A minibinder for a CBS-domain protein, variant by variant

The starting design was a 66-residue minibinder that laid its first and third helices against a putative signal transduction protein with CBS domains, from Gammaproteobacteria.

Target sequence: MIKSVHVRDYMTSAMITLKPQTDVVEAAQTMLEYRLTGAPVLDDHNRLVGFISEKDCLHTVLSAIYHGDLGHRVMDLMTKEVKTVHPDDSIADVAERFLKDNCRMYPVMEKSQLVGMISRQSILKAIQFVGRKD

Starting binder sequence: NFGETEEDRELVRELARALMAFAERQGDEDLQRRVRRFFELGDNPSDEALGELIYNVMLAIKRAEQ

Folding the sequences together gives this model.
């Protein structure tokens, strides 16, 4: 059962990214337009500095209702300690990480550069494909 | 989809209560309809439905800050 397939085989390299200074409403609109549940945040040097998810947006909205301050920029609500994977990581290992982590996707990093995104759905497709070949 | 964990389901329930109360306080009938429609999806709304609600609530909050 153990023909390892890798993240690079199932990741998407056509990515929508955000800037830390982008307005939060504009970011939410962009995510909705492109049907994204999350997006990586890159600075002006294309370094990964954060990740913003629908869940982050939801928590921020709930907090703003009680405290009256939504914040203005992506950097104000983004997750700064971003969990990432490598293109050469096996799909099996990443699937195990999804079971432990409370997230829906990982940025894919190679040599400190964002090279793709991989989602829980992509992992499910990979597992189904491998299973059918047996 | 969002709502796959008990934490996610509790978040959806809190969202429904808090957002309806907010929409009522603002007198925003459009937002009330959007929140009611979202609540009718149950504890496991699609990611797109959640994203749409979040966006519209953010807009309403920004207007209320004026």
């Amino acid at each position: 059962m153990i023909k390892s397939v890798h993240v690079r085989d199932y990741m998407t390299s056509a990515m929508i990214t955000l800037k830390p200074q982008t307005d939060v409403v504009e970011a939410a609109q962009t995510m909705l337009e492109y049907r994204l549940t999350g997006a990586p945040v890159l600075d002006d040097h294309n370094r990964l500095v954060g990740f913003i998810s629908e869940k982050d947006c939801l928590h921020t909205v709930l907090s703003a209702i009680y405290h009256g301050d939504l914040g203005h920029r992506v950097m104000d609500l983004m997750t700064k300690e971003v969990k990432t994977v490598h293109p050469d990581d096996s799909i099996a290992d990443v699937a195990e990480r999804f079971l432990k982590d409370n997230c829906r996707m990982y940025p894919v990093m190679e040599k400190s550069q964002l090279v793709g995104m991989i989602s829980r759905q992509s992992i499910l497709k990979a597992i189904q494909f491998v299973g059918r070949k047996d | 989809n969002f709502g796959e964990t008990e934490e996610d389901r509790e978040l959806v329930r809190e969202l429904a209560r808090a957002l309806m109360a907010f929409a009522e306080r603002q007198g925003d009938e459009d937002l009330q309809r959007r929140v009611r429609r979202f609540f009718e999806l149950g504890d496991n709304p699609s990611d797109e439905a959640l994203g749409e609600l979040i966006y519209n609530v953010m807009l309403a909050i920004k207007r209320a800050e004026q």

Binder helix 1 covered the target's hydrophobic L58, L62 and I65, while helix 3 reached across target V25, A28, C57 and V61 to the loop around L70. All structures and shifts in binding described here were computed, and none was checked by measurement.

The first variant, Y55L/K62R, altered helix 3. Binder Y55 had covered target V25, A28, Q29 and L32, while binder K62 touched target V25 and L70 and hydrogen-bonded to the G71 backbone. The predicted binding verdict was favorable, and this became the current lead. Leucine touched only target Q29, whereas arginine kept the lysine's contacts and added a salt bridge to target D23. That charge pair may have helped, though neither change was tested alone.

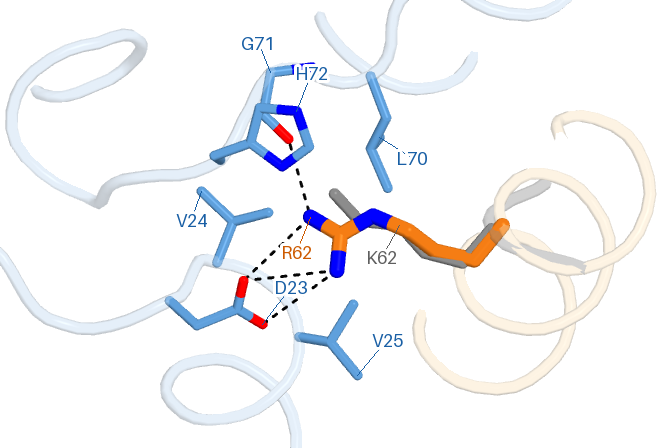
K62R near target D23, V25, L70 and G71, with the old side chain gray, the new one orange and target residues blue. Throughout, dashed lines are the polar contacts of just the one model drawn; the discussion ignores those that don't recur across predictions.

In L15Y/E65T, the original leucine had rested on target L58 and L62, and the glutamate had hydrogen-bonded to the target's L70 backbone near the like-charged D69. Modelled binding was about as strong as in the current lead, which stayed. Tyrosine added a hydrogen bond to target H59 and threonine met target G68, apparently for no net benefit.

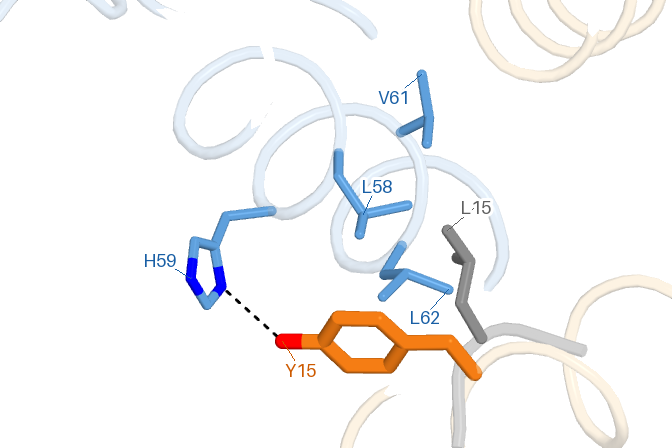
L15Y beside target L58, H59 and L62.

D8E/M58W replaced an aspartate paired with target K55 and a methionine nestled among target V25, A28, C57, V61 and L70. It greatly impaired predicted binding and was dropped. Glutamate paired with target R104 instead, tryptophan lay against target V24, T60, V61 and L77, and binder R62 lost hold of target L70 and G71. The rigid ring may have fitted poorly where flexible methionine had sat, but the altered salt bridge could share the blame.

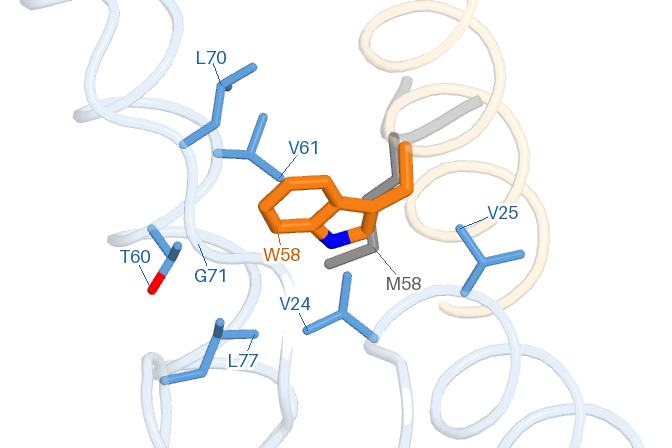
M58W among target V24, T60, V61 and L77.

F39E/N56Y changed positions in helices 2 and 3 that had no lasting contact with the target. The computed verdict was favorable, and both changes joined the current lead. Neither new residue engaged the target, so contacts did not explain the gain.

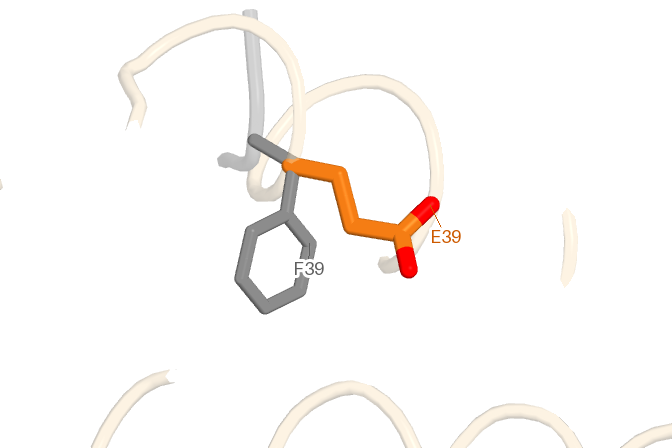
F39E, with no target residue near enough to draw.

R62W replaced the arginine linking target D23, V25, L70 and G71. Predicted binding was far weaker than in the current lead, so arginine stayed. The variant could not be placed reliably on the target, perhaps because tryptophan is bulky and cannot form a salt bridge.

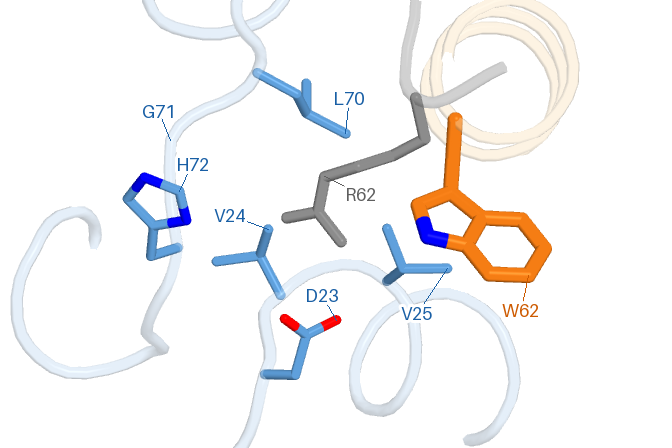
R62W near target D23, V25, L70 and G71.

L50F/I61K changed a leucine lying on target E54 and L58 and an isoleucine grazing target A64 and L70. The pair severely impaired modelled binding and was set aside. No dependable binding arrangement emerged. Crowding by the ring or a charge beside nonpolar side chains could have been responsible.

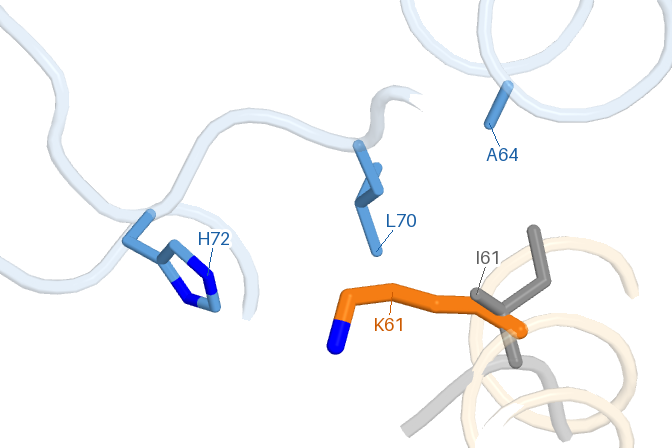
I61K laid onto the earlier design's pose, near target A64, L70 and H72.

L19S shortened a helix 1 residue that had leaned on target I65. The predicted verdict was favorable, and serine entered the current lead. It only brushed target I65, but binder A18 now met that residue, binder E14 reached target Y66, and binder I61 settled on target A64. A smaller side chain plausibly let its neighbors sit closer.

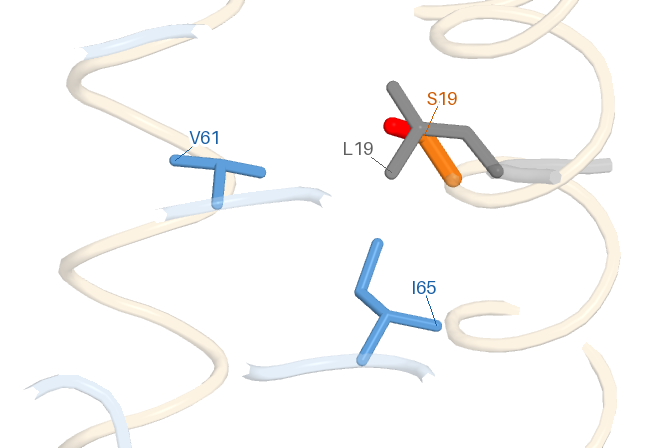
L19S beside target V61 and I65.

L41Y/L55Y changed a helix 2 leucine with no stable target partner and a helix 3 leucine touching target Q29. Computed binding roughly matched the current lead, which was kept. Binder Y41 stayed unengaged, while Y55 regained target V25, A28 and L32. Binder E48 paired with target R35, and binder R62 slipped off target L70. Broad coverage from position 55 seemed dispensable.

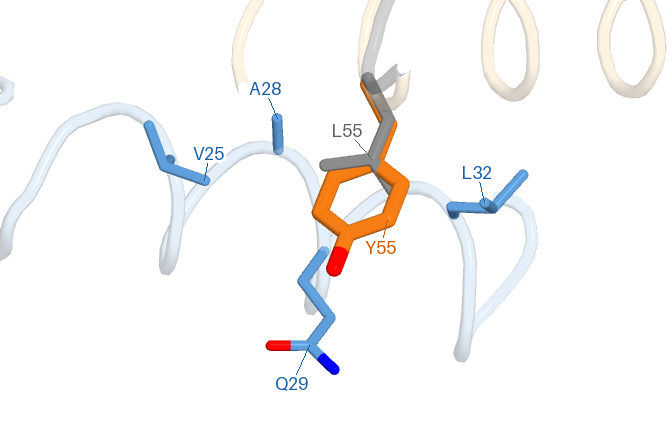
L55Y against target V25, A28, Q29 and L32.

F22V removed a helix 1 ring resting on target I65. It hardly moved predicted binding and was not adopted. Valine reached the same residue, suggesting that a small hydrophobic group sufficed.

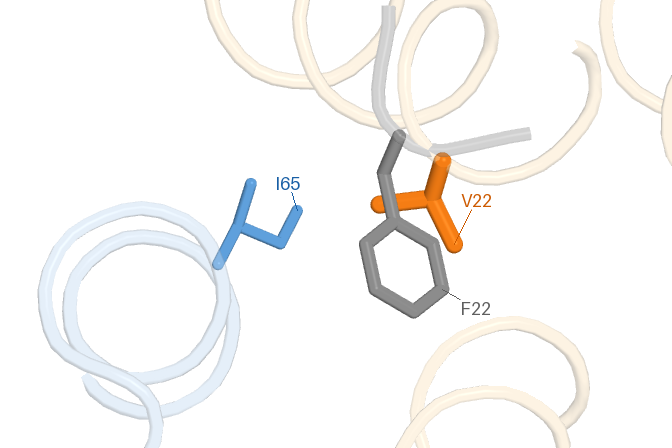
F22V beside target I65.

In N1S/E65Q, the old asparagine had skimmed target R104, and the glutamate target G68, D69 and L70. The modelled verdict was neutral, leaving the current lead in place. Serine remained as loosely engaged, and glutamine hydrogen-bonded to the target's G68 backbone. Such peripheral bonds may earn little because water competes for them.

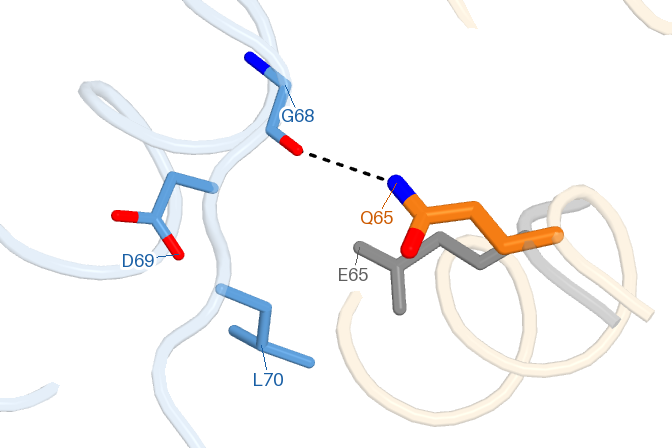
E65Q near target G68, D69 and L70.

L15F/Y56N enlarged the leucine on target L58 and L62 and reverted a tyrosine that lacked a steady partner. Binding was expected to be about as strong as in the current lead, which stood. Phenylalanine added target V61 and binder L11 gained target L62, but binder I61 lost target A64, possibly an even trade. The result hinted that binder Y56 was not essential.

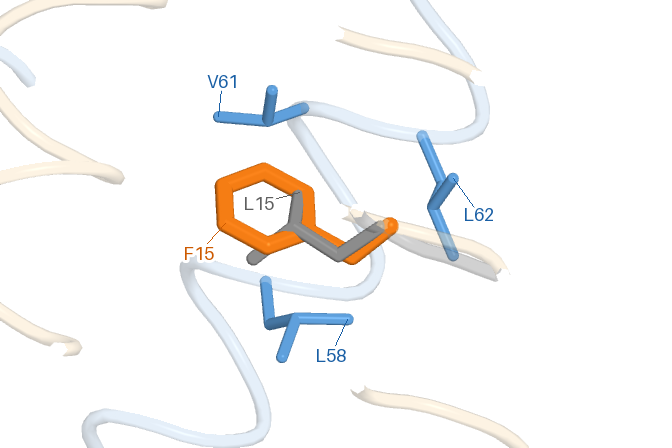
L15F against target L58, V61 and L62.

E52Q removed the charge from a helix 3 residue touching target L32. It left predicted binding essentially unmoved and was not kept. Glutamine preserved the contact, which probably depended on shape more than charge.

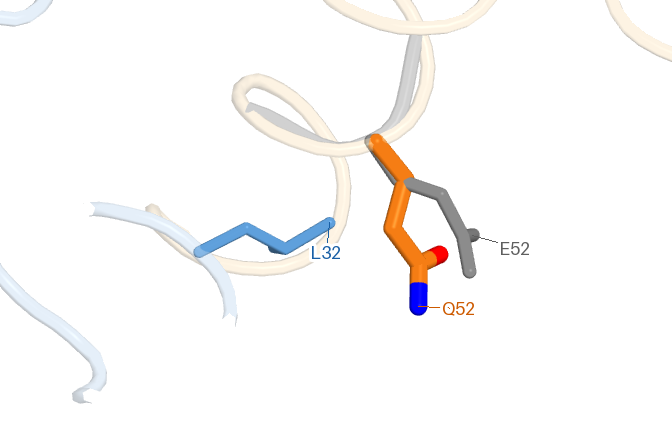
E52Q beside target L32.

S19M/E48W enlarged two residues in glancing contact with target I65 and L32, respectively. The computed verdict was strongly unfavorable, and the pair was discarded. Tryptophan lay on target L32 and R35 and methionine still only grazed target I65, while binder E14 lost target Y66 and binder L50 lost target L58. Bulk at position 19 may have undone the closer fit, although tryptophan could also have shifted the binder.

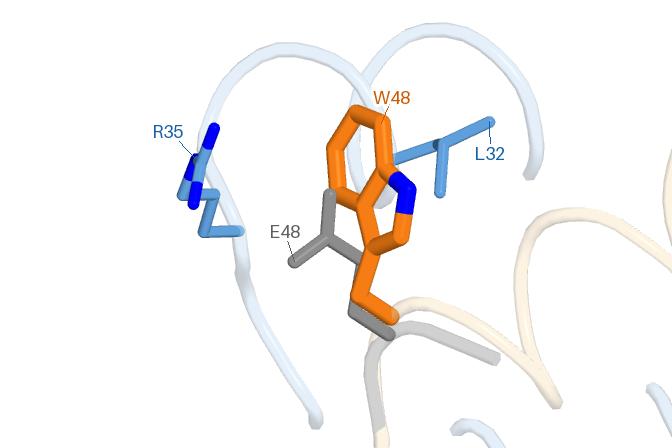
E48W beside target L32 and R35.

R62W was tried again, now with binder S19 present, replacing the arginine that still held target D23, V25, L70 and G71. Modelled binding was far weaker than in the current lead, and arginine was retained. Tryptophan managed only a faint contact with target L70, so the lost salt bridge, hydrogen bond and packing were the likely cost.

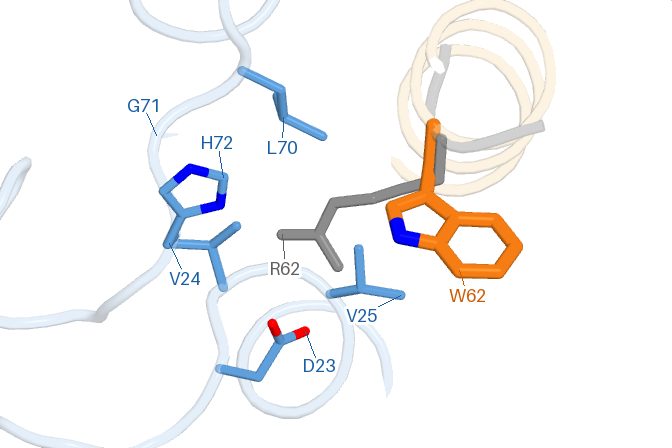
R62W beside target D23, V25, L70 and G71.

I54V trimmed a helix 3 residue seated on target C57 and L58. It made little difference to predicted binding and was not carried forward. Valine kept only target C57, and target E54 lost its hydrogen bond with the binder's G51 backbone but gained contact with binder D47, perhaps in compensation.

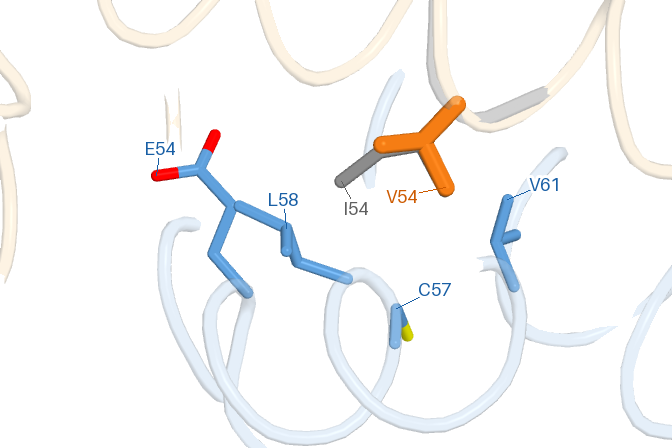
I54V near target E54, C57 and L58.

D8Q/L50Y changed the aspartate paired with target K55 and the leucine on target E54 and L58. The predicted verdict was unfavorable, so the current lead remained. Glutamine found no stable partner. Tyrosine kept the leucine's contacts, but binder L15 lost target L62 and binder G51 lost its bond to target E54. Either the missing charge or the larger ring could explain the decline.

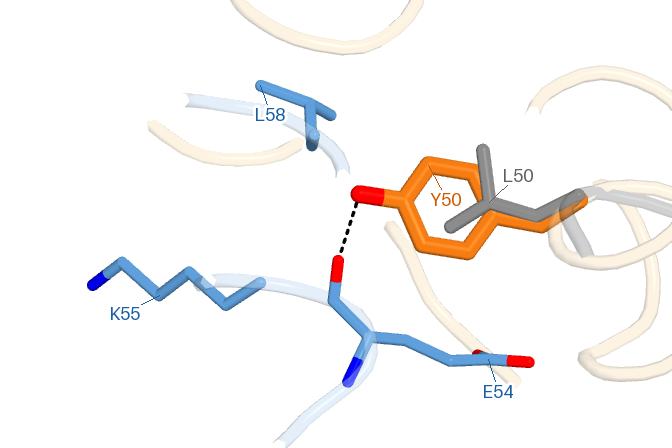
L50Y against target E54, K55 and L58.

E65D shortened the glutamate skimming target G68, D69 and L70. Computed binding was about as strong as in the current lead, which was unchanged. Aspartate made no lasting contact, suggesting that this position contributed little.

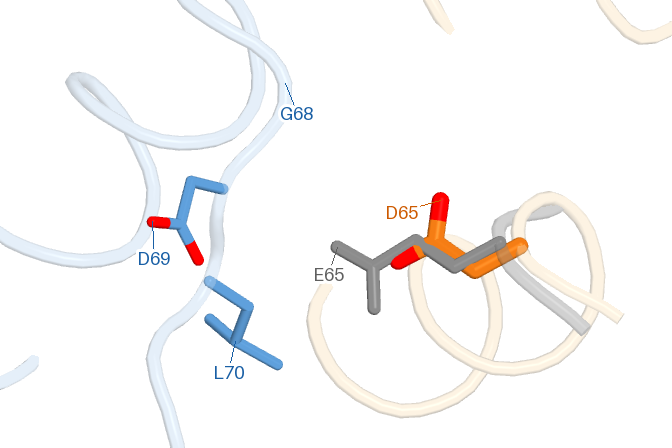
E65D near target G68, D69 and L70.

S19L/M58Y replaced the serine grazing target I65 and the methionine among target V25, A28, C57, V61 and L70. It sharply impaired predicted binding and was rejected. The binder had no reliable placement. An aromatic ring at position 58 may again have fitted badly, but leucine at 19 had already ranked below serine.

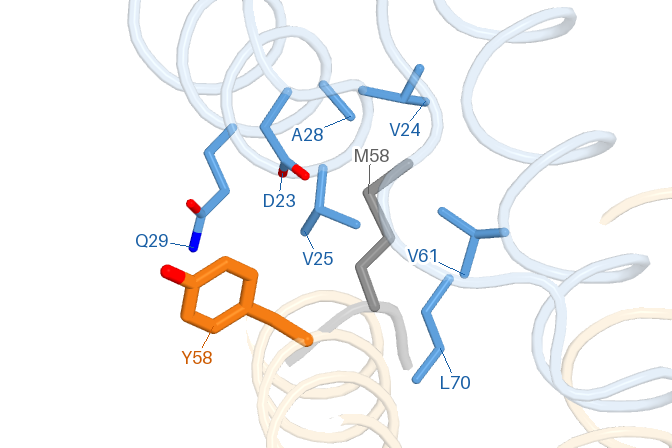
M58Y among target V25, A28, V61 and L70.

The best design overall carried L19S/F39E/Y55L/N56Y/K62R. Its predicted binding was far better than the starting design's, and its interface was modelled with confidence.

Final binder sequence: NFGETEEDRELVRELARASMAFAERQGDEDLQRRVRRFEELGDNPSDEALGELILYVMLAIRRAEQ

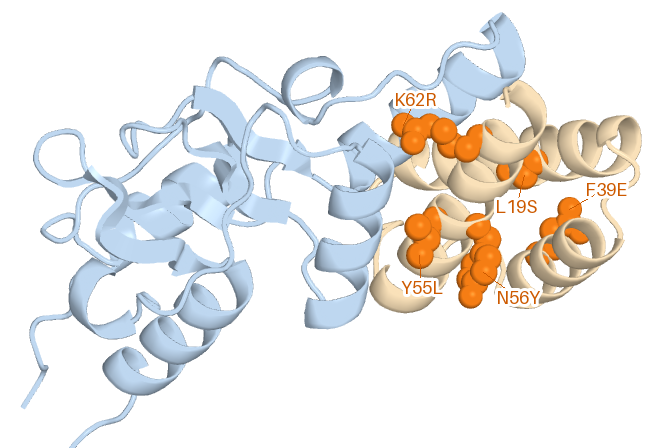
The final complex, with the target pale blue, the binder pale orange and side chains that differ from the start as orange spheres.

Against this target, the predictions favored a hydrophobic face of moderately sized side chains, flanked by charge pairs. Binder M58 filled the space among target V25, A28, C57, V61 and L70, while binder L11, L15, L50 and I54 surrounded target L58. Position 62 suited arginine, which reached both target D23 and the G71 backbone, and binder D8 paired with target K55. Position 19 favored serine over leucine, apparently letting binder E14 and A18 approach target I65 and Y66.

The predictions argued most clearly against tryptophan at binder position 62. Aromatics at 50 or 58, tryptophan at 48, methionine at 19, lysine at 61 and replacements of D8 also appeared in poorer variants, though always with a second change. Binder positions 15, 22, 52, 54 and 65 tolerated the substitutions tried, and an added contact did not by itself ensure stronger predicted binding.